Designing a minibinder against a Kibdelosporangium aridum protein

The target is the polyketide cyclase / dehydrase and lipid transport protein from Kibdelosporangium aridum.

Target sequence: MAKQEFEVNAHSAAAPSRVYALLRDGSTWPVWSKLERFELEKASSPEPESVGAIRNFYTGRYKMREQVAELVQDKRFSYTLLSGLALKDYRADIDLTPNGEGTDIRWHTSFRPKVPGMGWIYRRALHKVTHEFAHMLAEYAGKH

Starting binder sequence: DEEVSEEERRSIKRAIARLVYELLRRVDRSRGDDDENDEAEIAEIVQGLEDLLDDEDEDDVEELEKAAEEMDDDQAEQFLQFLRFVFKILGDDQ

All structures and binding outcomes described here are computed predictions, not laboratory measurements.

Q: How does the starting binder respond to Leu53 to Asn in its second helix and Phe85 to Leu in its fourth?

A: It is predicted to bind more weakly, so the starting design remains the running best. Leu53 packs against target Trp120, which the polar Asn only grazes. At binder position 85, Leu keeps the contacts with target Tyr62, Met64 and Leu85 but loses Thr59. Reduced packing at either site could be responsible.

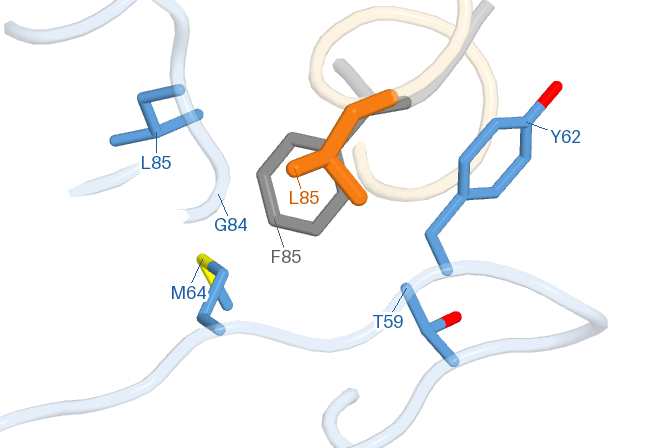
Binder Phe85 to Leu, with the old side chain gray, the new one orange, and target Thr59, Tyr62, Met64 and Leu85 blue. Dashes in these pictures mark polar contacts in a single prediction; the discussion ignores those that don't recur across predictions.

Q: What follows from Leu64 to Phe in the binder's third helix and Phe82 to Leu in its fourth?

A: Predicted affinity is far lower, and neither mutation is kept. Phe64 touches target Met118 and Ile121 just as Leu does. Leu82 retains target Leu85, Tyr122 and Leu126 but loses Ala125, and the salt bridge from binder Asp60 to target Arg124 disappears. Crowding at 64 or an underfilled hydrophobic patch at 82 may contribute.

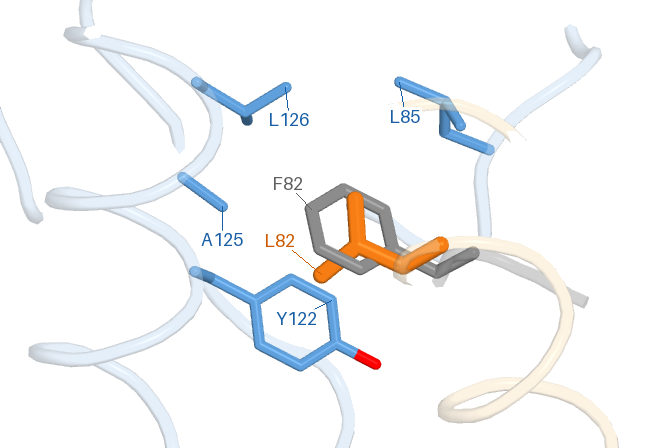
Binder Phe82 to Leu beside target Leu85, Tyr122, Ala125 and Leu126.

Q: What about changing binder Leu64 to Lys and, in a loop, Met71 to Leu?

A: The variant ranks worse and is dropped. Lys64 trades target Met118 and Ile121 for Trp120, while Leu71 trades target Met118 for Val115 and Pro116. Binder Asp60 again loses its salt bridge. A charged side chain probably suits the nonpolar patch under Leu64 poorly, although both mutations give up contact there.

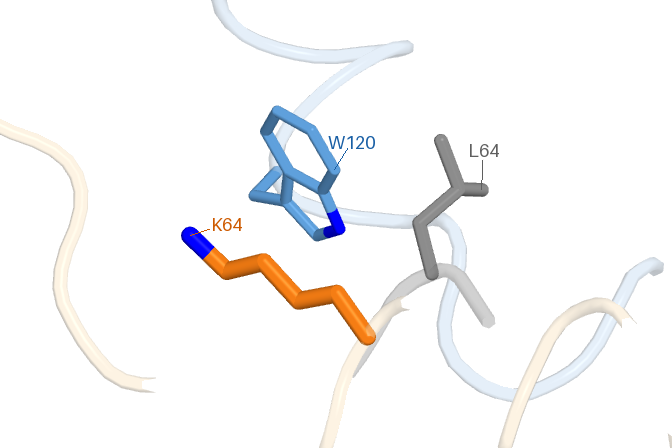
Binder Leu64 to Lys near target Trp120, with the old binder overlaid on the new pose.

Q: How does the binder fare with Leu64 to Tyr and, in its tail, Asp92 to Ile?

A: It is predicted to bind worse, leaving the running best unchanged. Tyr64 also leaves target Met118 and Ile121 for Trp120. Ile92 removes a negative charge near target Glu36, but loses the backbone hydrogen bond to target Lys34 and finds no lasting partner. Any relief of repulsion appears to be outweighed.

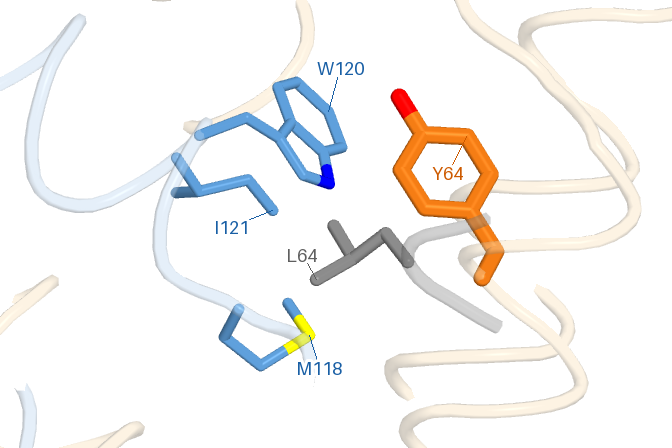
Binder Leu64 to Tyr with target Met118, Trp120 and Ile121.

Q: What happens with binder Leu64 to Ala plus Lys88 to Asn in the fourth helix?

A: Predicted affinity is lower, and the pair is set aside. The short Ala reaches target Met118 but not Ile121. Asn88 forms a hydrogen bond to target Thr59, which Lys only brushes, while the salt bridges to target Arg61 and Arg124 vanish. The new bond may not repay the lost packing and charge pairing.

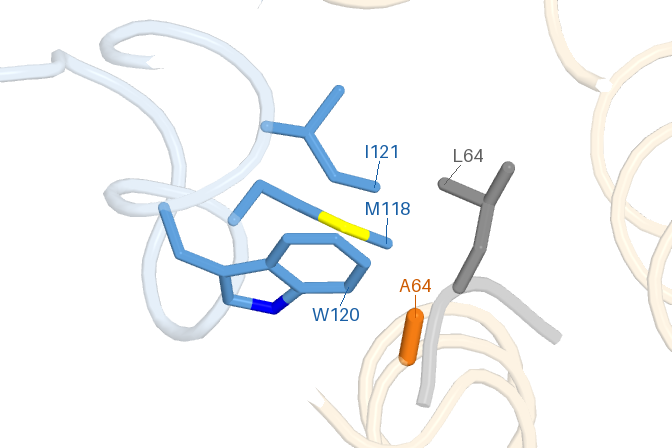
Binder Leu64 to Ala beside target Met118, Trp120 and Ile121.

Q: What do Gln78 to Glu and Arg84 to Phe, both in the binder's fourth helix, do?

A: The variant ranks about the same and is not adopted. Glu78 stays against target Ala86 and adds a salt bridge to target Lys114. Phe84 keeps the contact with target Tyr62 and removes a positive charge near target Arg61. Both look electrostatically helpful, so the contacts do not explain the lack of gain.

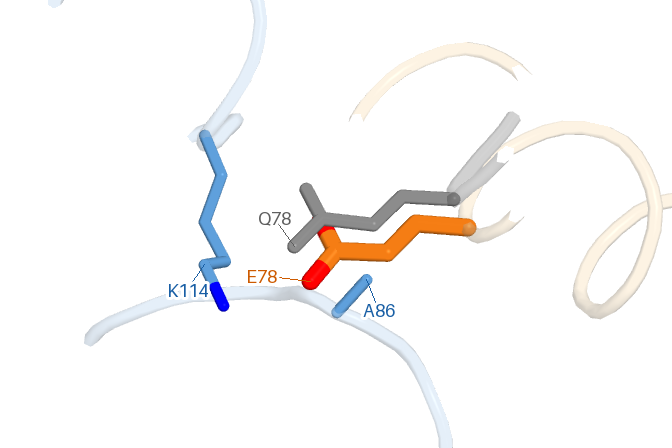
Binder Gln78 to Glu with target Ala86 and Lys114.

Q: How do Asp60 to Gly in the binder's third helix and Phe79 to Met in its fourth play out?

A: Predicted affinity is about unchanged, and the running best stands. Gly60 loses the salt bridge to target Arg124 and hardly reaches Trp120. Met79 holds target Met118 but exchanges Ile121 and Tyr122 for Val115. This suggests that the bridge is dispensable here and that a flexible hydrophobic chain can stand in for the ring.

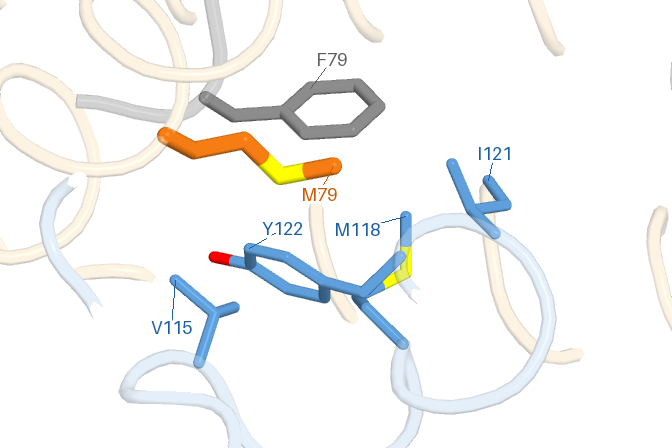
Binder Phe79 to Met among target Val115, Met118, Ile121 and Tyr122.

Q: What comes of Phe79 to Leu with Leu90 to Val, both in the binder's fourth helix?

A: This variant is predicted to bind more weakly and is discarded. Leu79 keeps only target Tyr122, losing Met118 and Ile121. The shorter Val90 retains target Lys128 and Val129 but not Glu132. Unlike Met, Leu at 79 misses Met118, which may matter, though the loss at 90 could too.

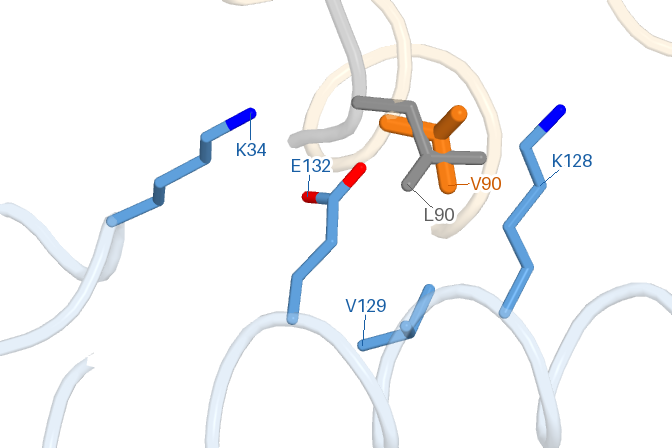
Binder Leu90 to Val near target Lys34, Lys128, Val129 and Glu132.

Q: What is the effect of binder Arg84 to Lys with Phe85 to Tyr?

A: The design ranks about the same, and neither mutation is carried forward. Lys84 still touches target Tyr62 and puts a positive charge near target Arg61. Tyr85 meets target Thr59, Tyr62, Met64 and Leu85, as Phe does. Conserved chemistry and contacts fit the outcome.

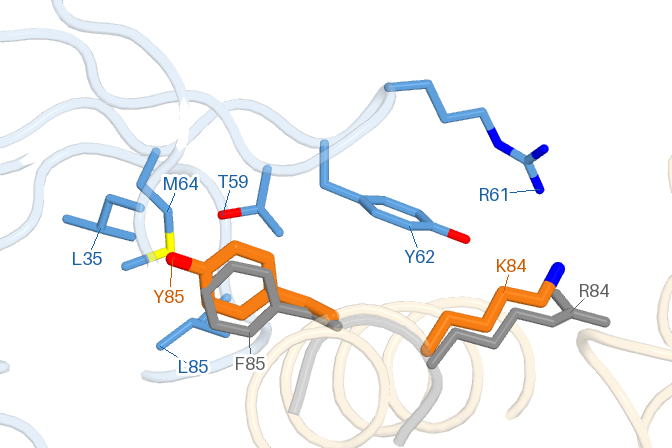
Binder Phe85 to Tyr and Arg84 to Lys with target Thr59, Arg61, Tyr62, Met64 and Leu85.

Q: What if Phe85 to Tyr comes with Gln94 to Arg at the binder's C-terminus?

A: The variant is predicted to bind more tightly and becomes the running best, with both mutations kept. Tyr85 touches target Tyr62, Met64 and Leu85 but loses Thr59, and neither residue at 94 makes a stable target contact. Elsewhere, binder Leu52 gains packing with target Lys128, and binder Asp92 with target Lys34. These contacts do not clearly explain the gain, and neither mutation can be credited alone.

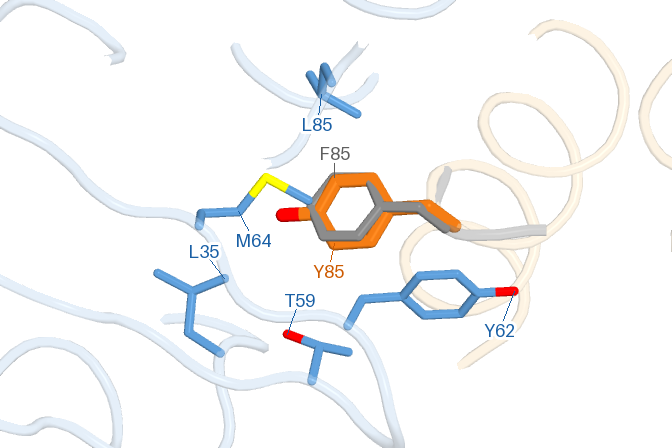
Binder Phe85 to Tyr beside target Leu35, Thr59, Tyr62, Met64 and Leu85.

Q: On this new running best, how do Leu52 to Ile in the binder's second helix and Lys88 to Asn fare?

A: They rank worse and are dropped. Ile52 keeps target Arg124 and Ala125, including the backbone hydrogen bond to Arg124, but loses Ile121 and Lys128. Binder position 88 shifts from target Thr59 to Tyr62. Ile branches closer to the backbone than Leu, which may alter its fit, but Asn88 could equally be the cause.

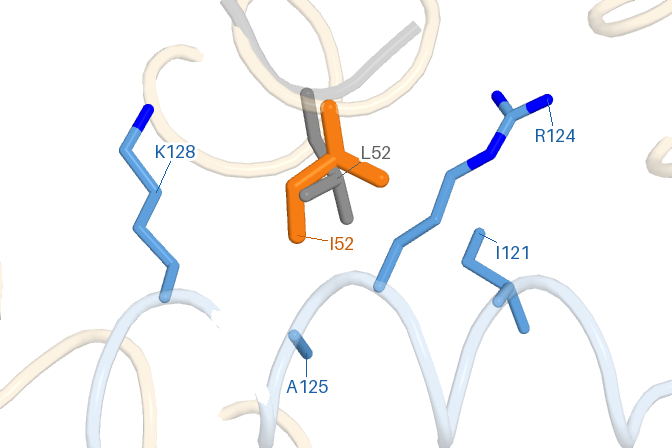
Binder Leu52 to Ile with target Ile121, Arg124, Ala125 and Lys128.

Q: What results from Glu63 to Arg and Ala67 to Gln in the binder's third helix?

A: Predicted affinity stays about level, so the running best holds. Arg63 lies against target Trp120 as Glu does. Gln67 keeps target Met118 and adds hydrogen bonds to target Trp120 and the Gly117 backbone. Losses elsewhere, including the backbone hydrogen bond from binder Ile89 to target Lys34, may offset these.

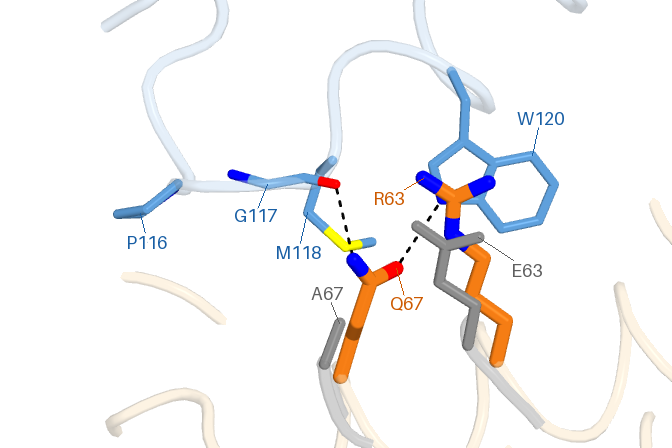
Binder Ala67 to Gln and Glu63 to Arg near target Pro116, Gly117, Met118 and Trp120.

Q: How does binder Leu52 to Ile do alongside Tyr85 to Ser?

A: The pair ranks about the same and is not kept. Ile52 holds target Ile121, Arg124 and Ala125, losing only Lys128. Ser85 gives up the ring's packing for a hydrogen bond to the backbone of target Gly84, while binder Glu41 picks up target Tyr62. A ring at binder position 85 therefore seems not to be essential.

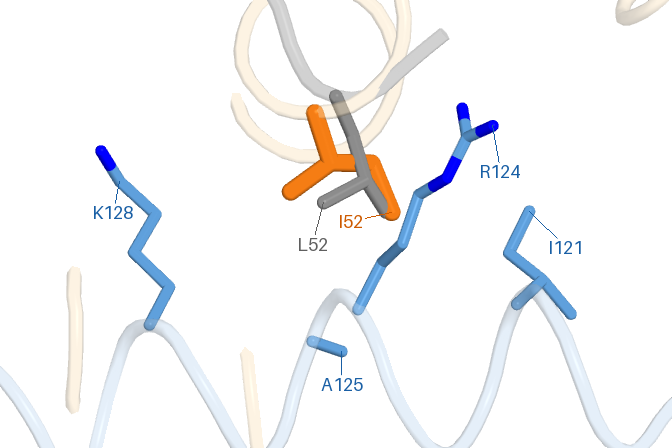
Binder Leu52 to Ile beside target Ile121, Arg124, Ala125 and Lys128.

Q: What about the neighboring binder mutations Leu52 to Trp and Leu53 to Phe?

A: The variant is predicted to bind far more weakly and is rejected. Trp52 touches the same target residues as Leu but loses the backbone hydrogen bond to Arg124. Phe53 keeps target Trp120 and adds Ile121, while binder Asp60 loses its salt bridge. Two adjacent bulky rings may seat poorly on the target helix, though the contacts alone do not explain so large a drop.

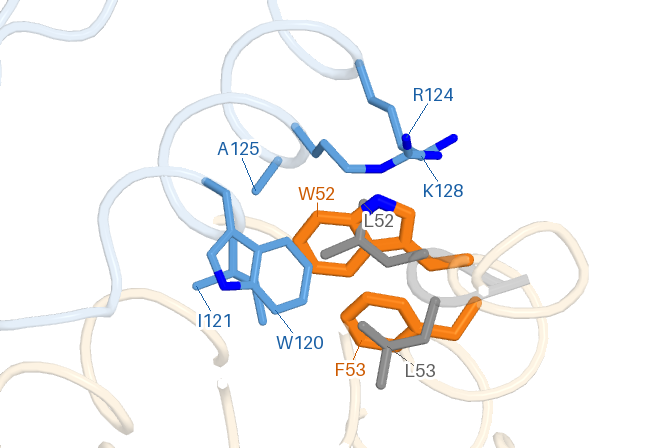
Binder Leu52 to Trp and Leu53 to Phe with target Trp120, Ile121, Arg124, Ala125 and Lys128.

Q: What happens when Asp51 to Ile joins Leu52 to Ile in the binder's second helix?

A: Predicted affinity is higher, and both mutations enter the running best. Binder position 51 only skims target Lys128, before and after. Ile52 rests on target Ile121, Arg124 and Ala125, without Lys128 or the backbone hydrogen bond. Binder Leu53, Ala67 and Phe82 gain target Ile121, Gly117 and Tyr62 respectively, while some other contacts fade. Since Ile52 brings no gain with its earlier partners, Ile51 or the combination may help by subtly reseating the binder.

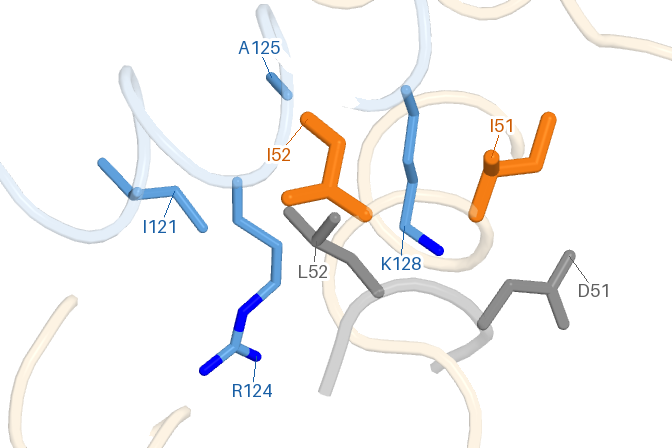
Binder Leu52 to Ile and Asp51 to Ile near target Ile121, Arg124, Ala125 and Lys128.

Q: How does the binder respond to Ile52 to Gln with Glu70 to Leu in its third helix?

A: It is predicted to bind worse, and neither mutation stays. Gln52 keeps target Ile121 and Ala125 and gains backbone hydrogen bonds with Arg124 and Ala125, but loses packing against Arg124. Leu70 settles on target Pro116, which Glu scarcely reaches. Burying a polar amide may cost more than the new bonds return, although Leu70 could contribute.

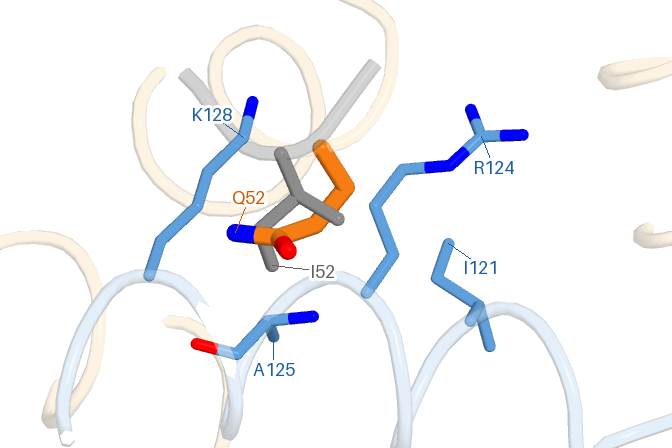
Binder Ile52 to Gln with target Ile121, Arg124, Ala125 and Lys128.

The best design overall carries Asp51 to Ile, Leu52 to Ile, Phe85 to Tyr and Gln94 to Arg. It ranks better than the start, and its interface is modelled with confidence.

Final binder sequence: DEEVSEEERRSIKRAIARLVYELLRRVDRSRGDDDENDEAEIAEIVQGLEIILDDEDEDDVEELEKAAEEMDDDQAEQFLQFLRYVFKILGDDR

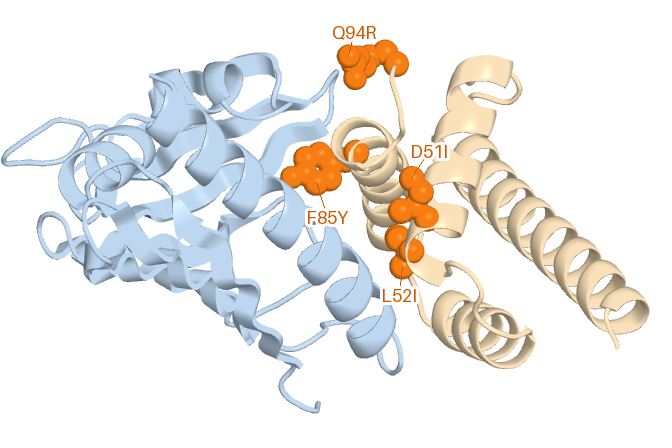
The final complex, with the target pale blue, the binder pale orange and the side chains that differ from the start as orange spheres.

The predictions favor a binder that covers the target's helical stretch from Met118 to Phe133 with well-sized hydrophobic side chains. On the binder, that means Leu or Ile at 52 against target Ile121 and Ala125, Leu53 against target Trp120, and Leu64 against target Met118. Every variant replacing Leu64 ranks worse, though each carries a second mutation. In the binder's fourth helix, they favor Phe or Met at 79, Phe82 over target Tyr122 and Leu126, and Leu90 by target Val129, with the unvaried Ile89 on target Phe133. Binder position 85 accepts Phe or Tyr beside target Tyr62 and Met64, and even Ser in one pairing. Binder Ile51 and Arg94 accompany predicted gains despite little direct contact.

Because all mutations come in pairs, the cautions are inferences. The predictions argue against bulky rings at both binder positions 52 and 53, polar amides at either, and shrinking the side chains at 82 or 90. Added salt bridges and hydrogen bonds bring no predicted gain in these variants, so preserving hydrophobic fit appears to come first.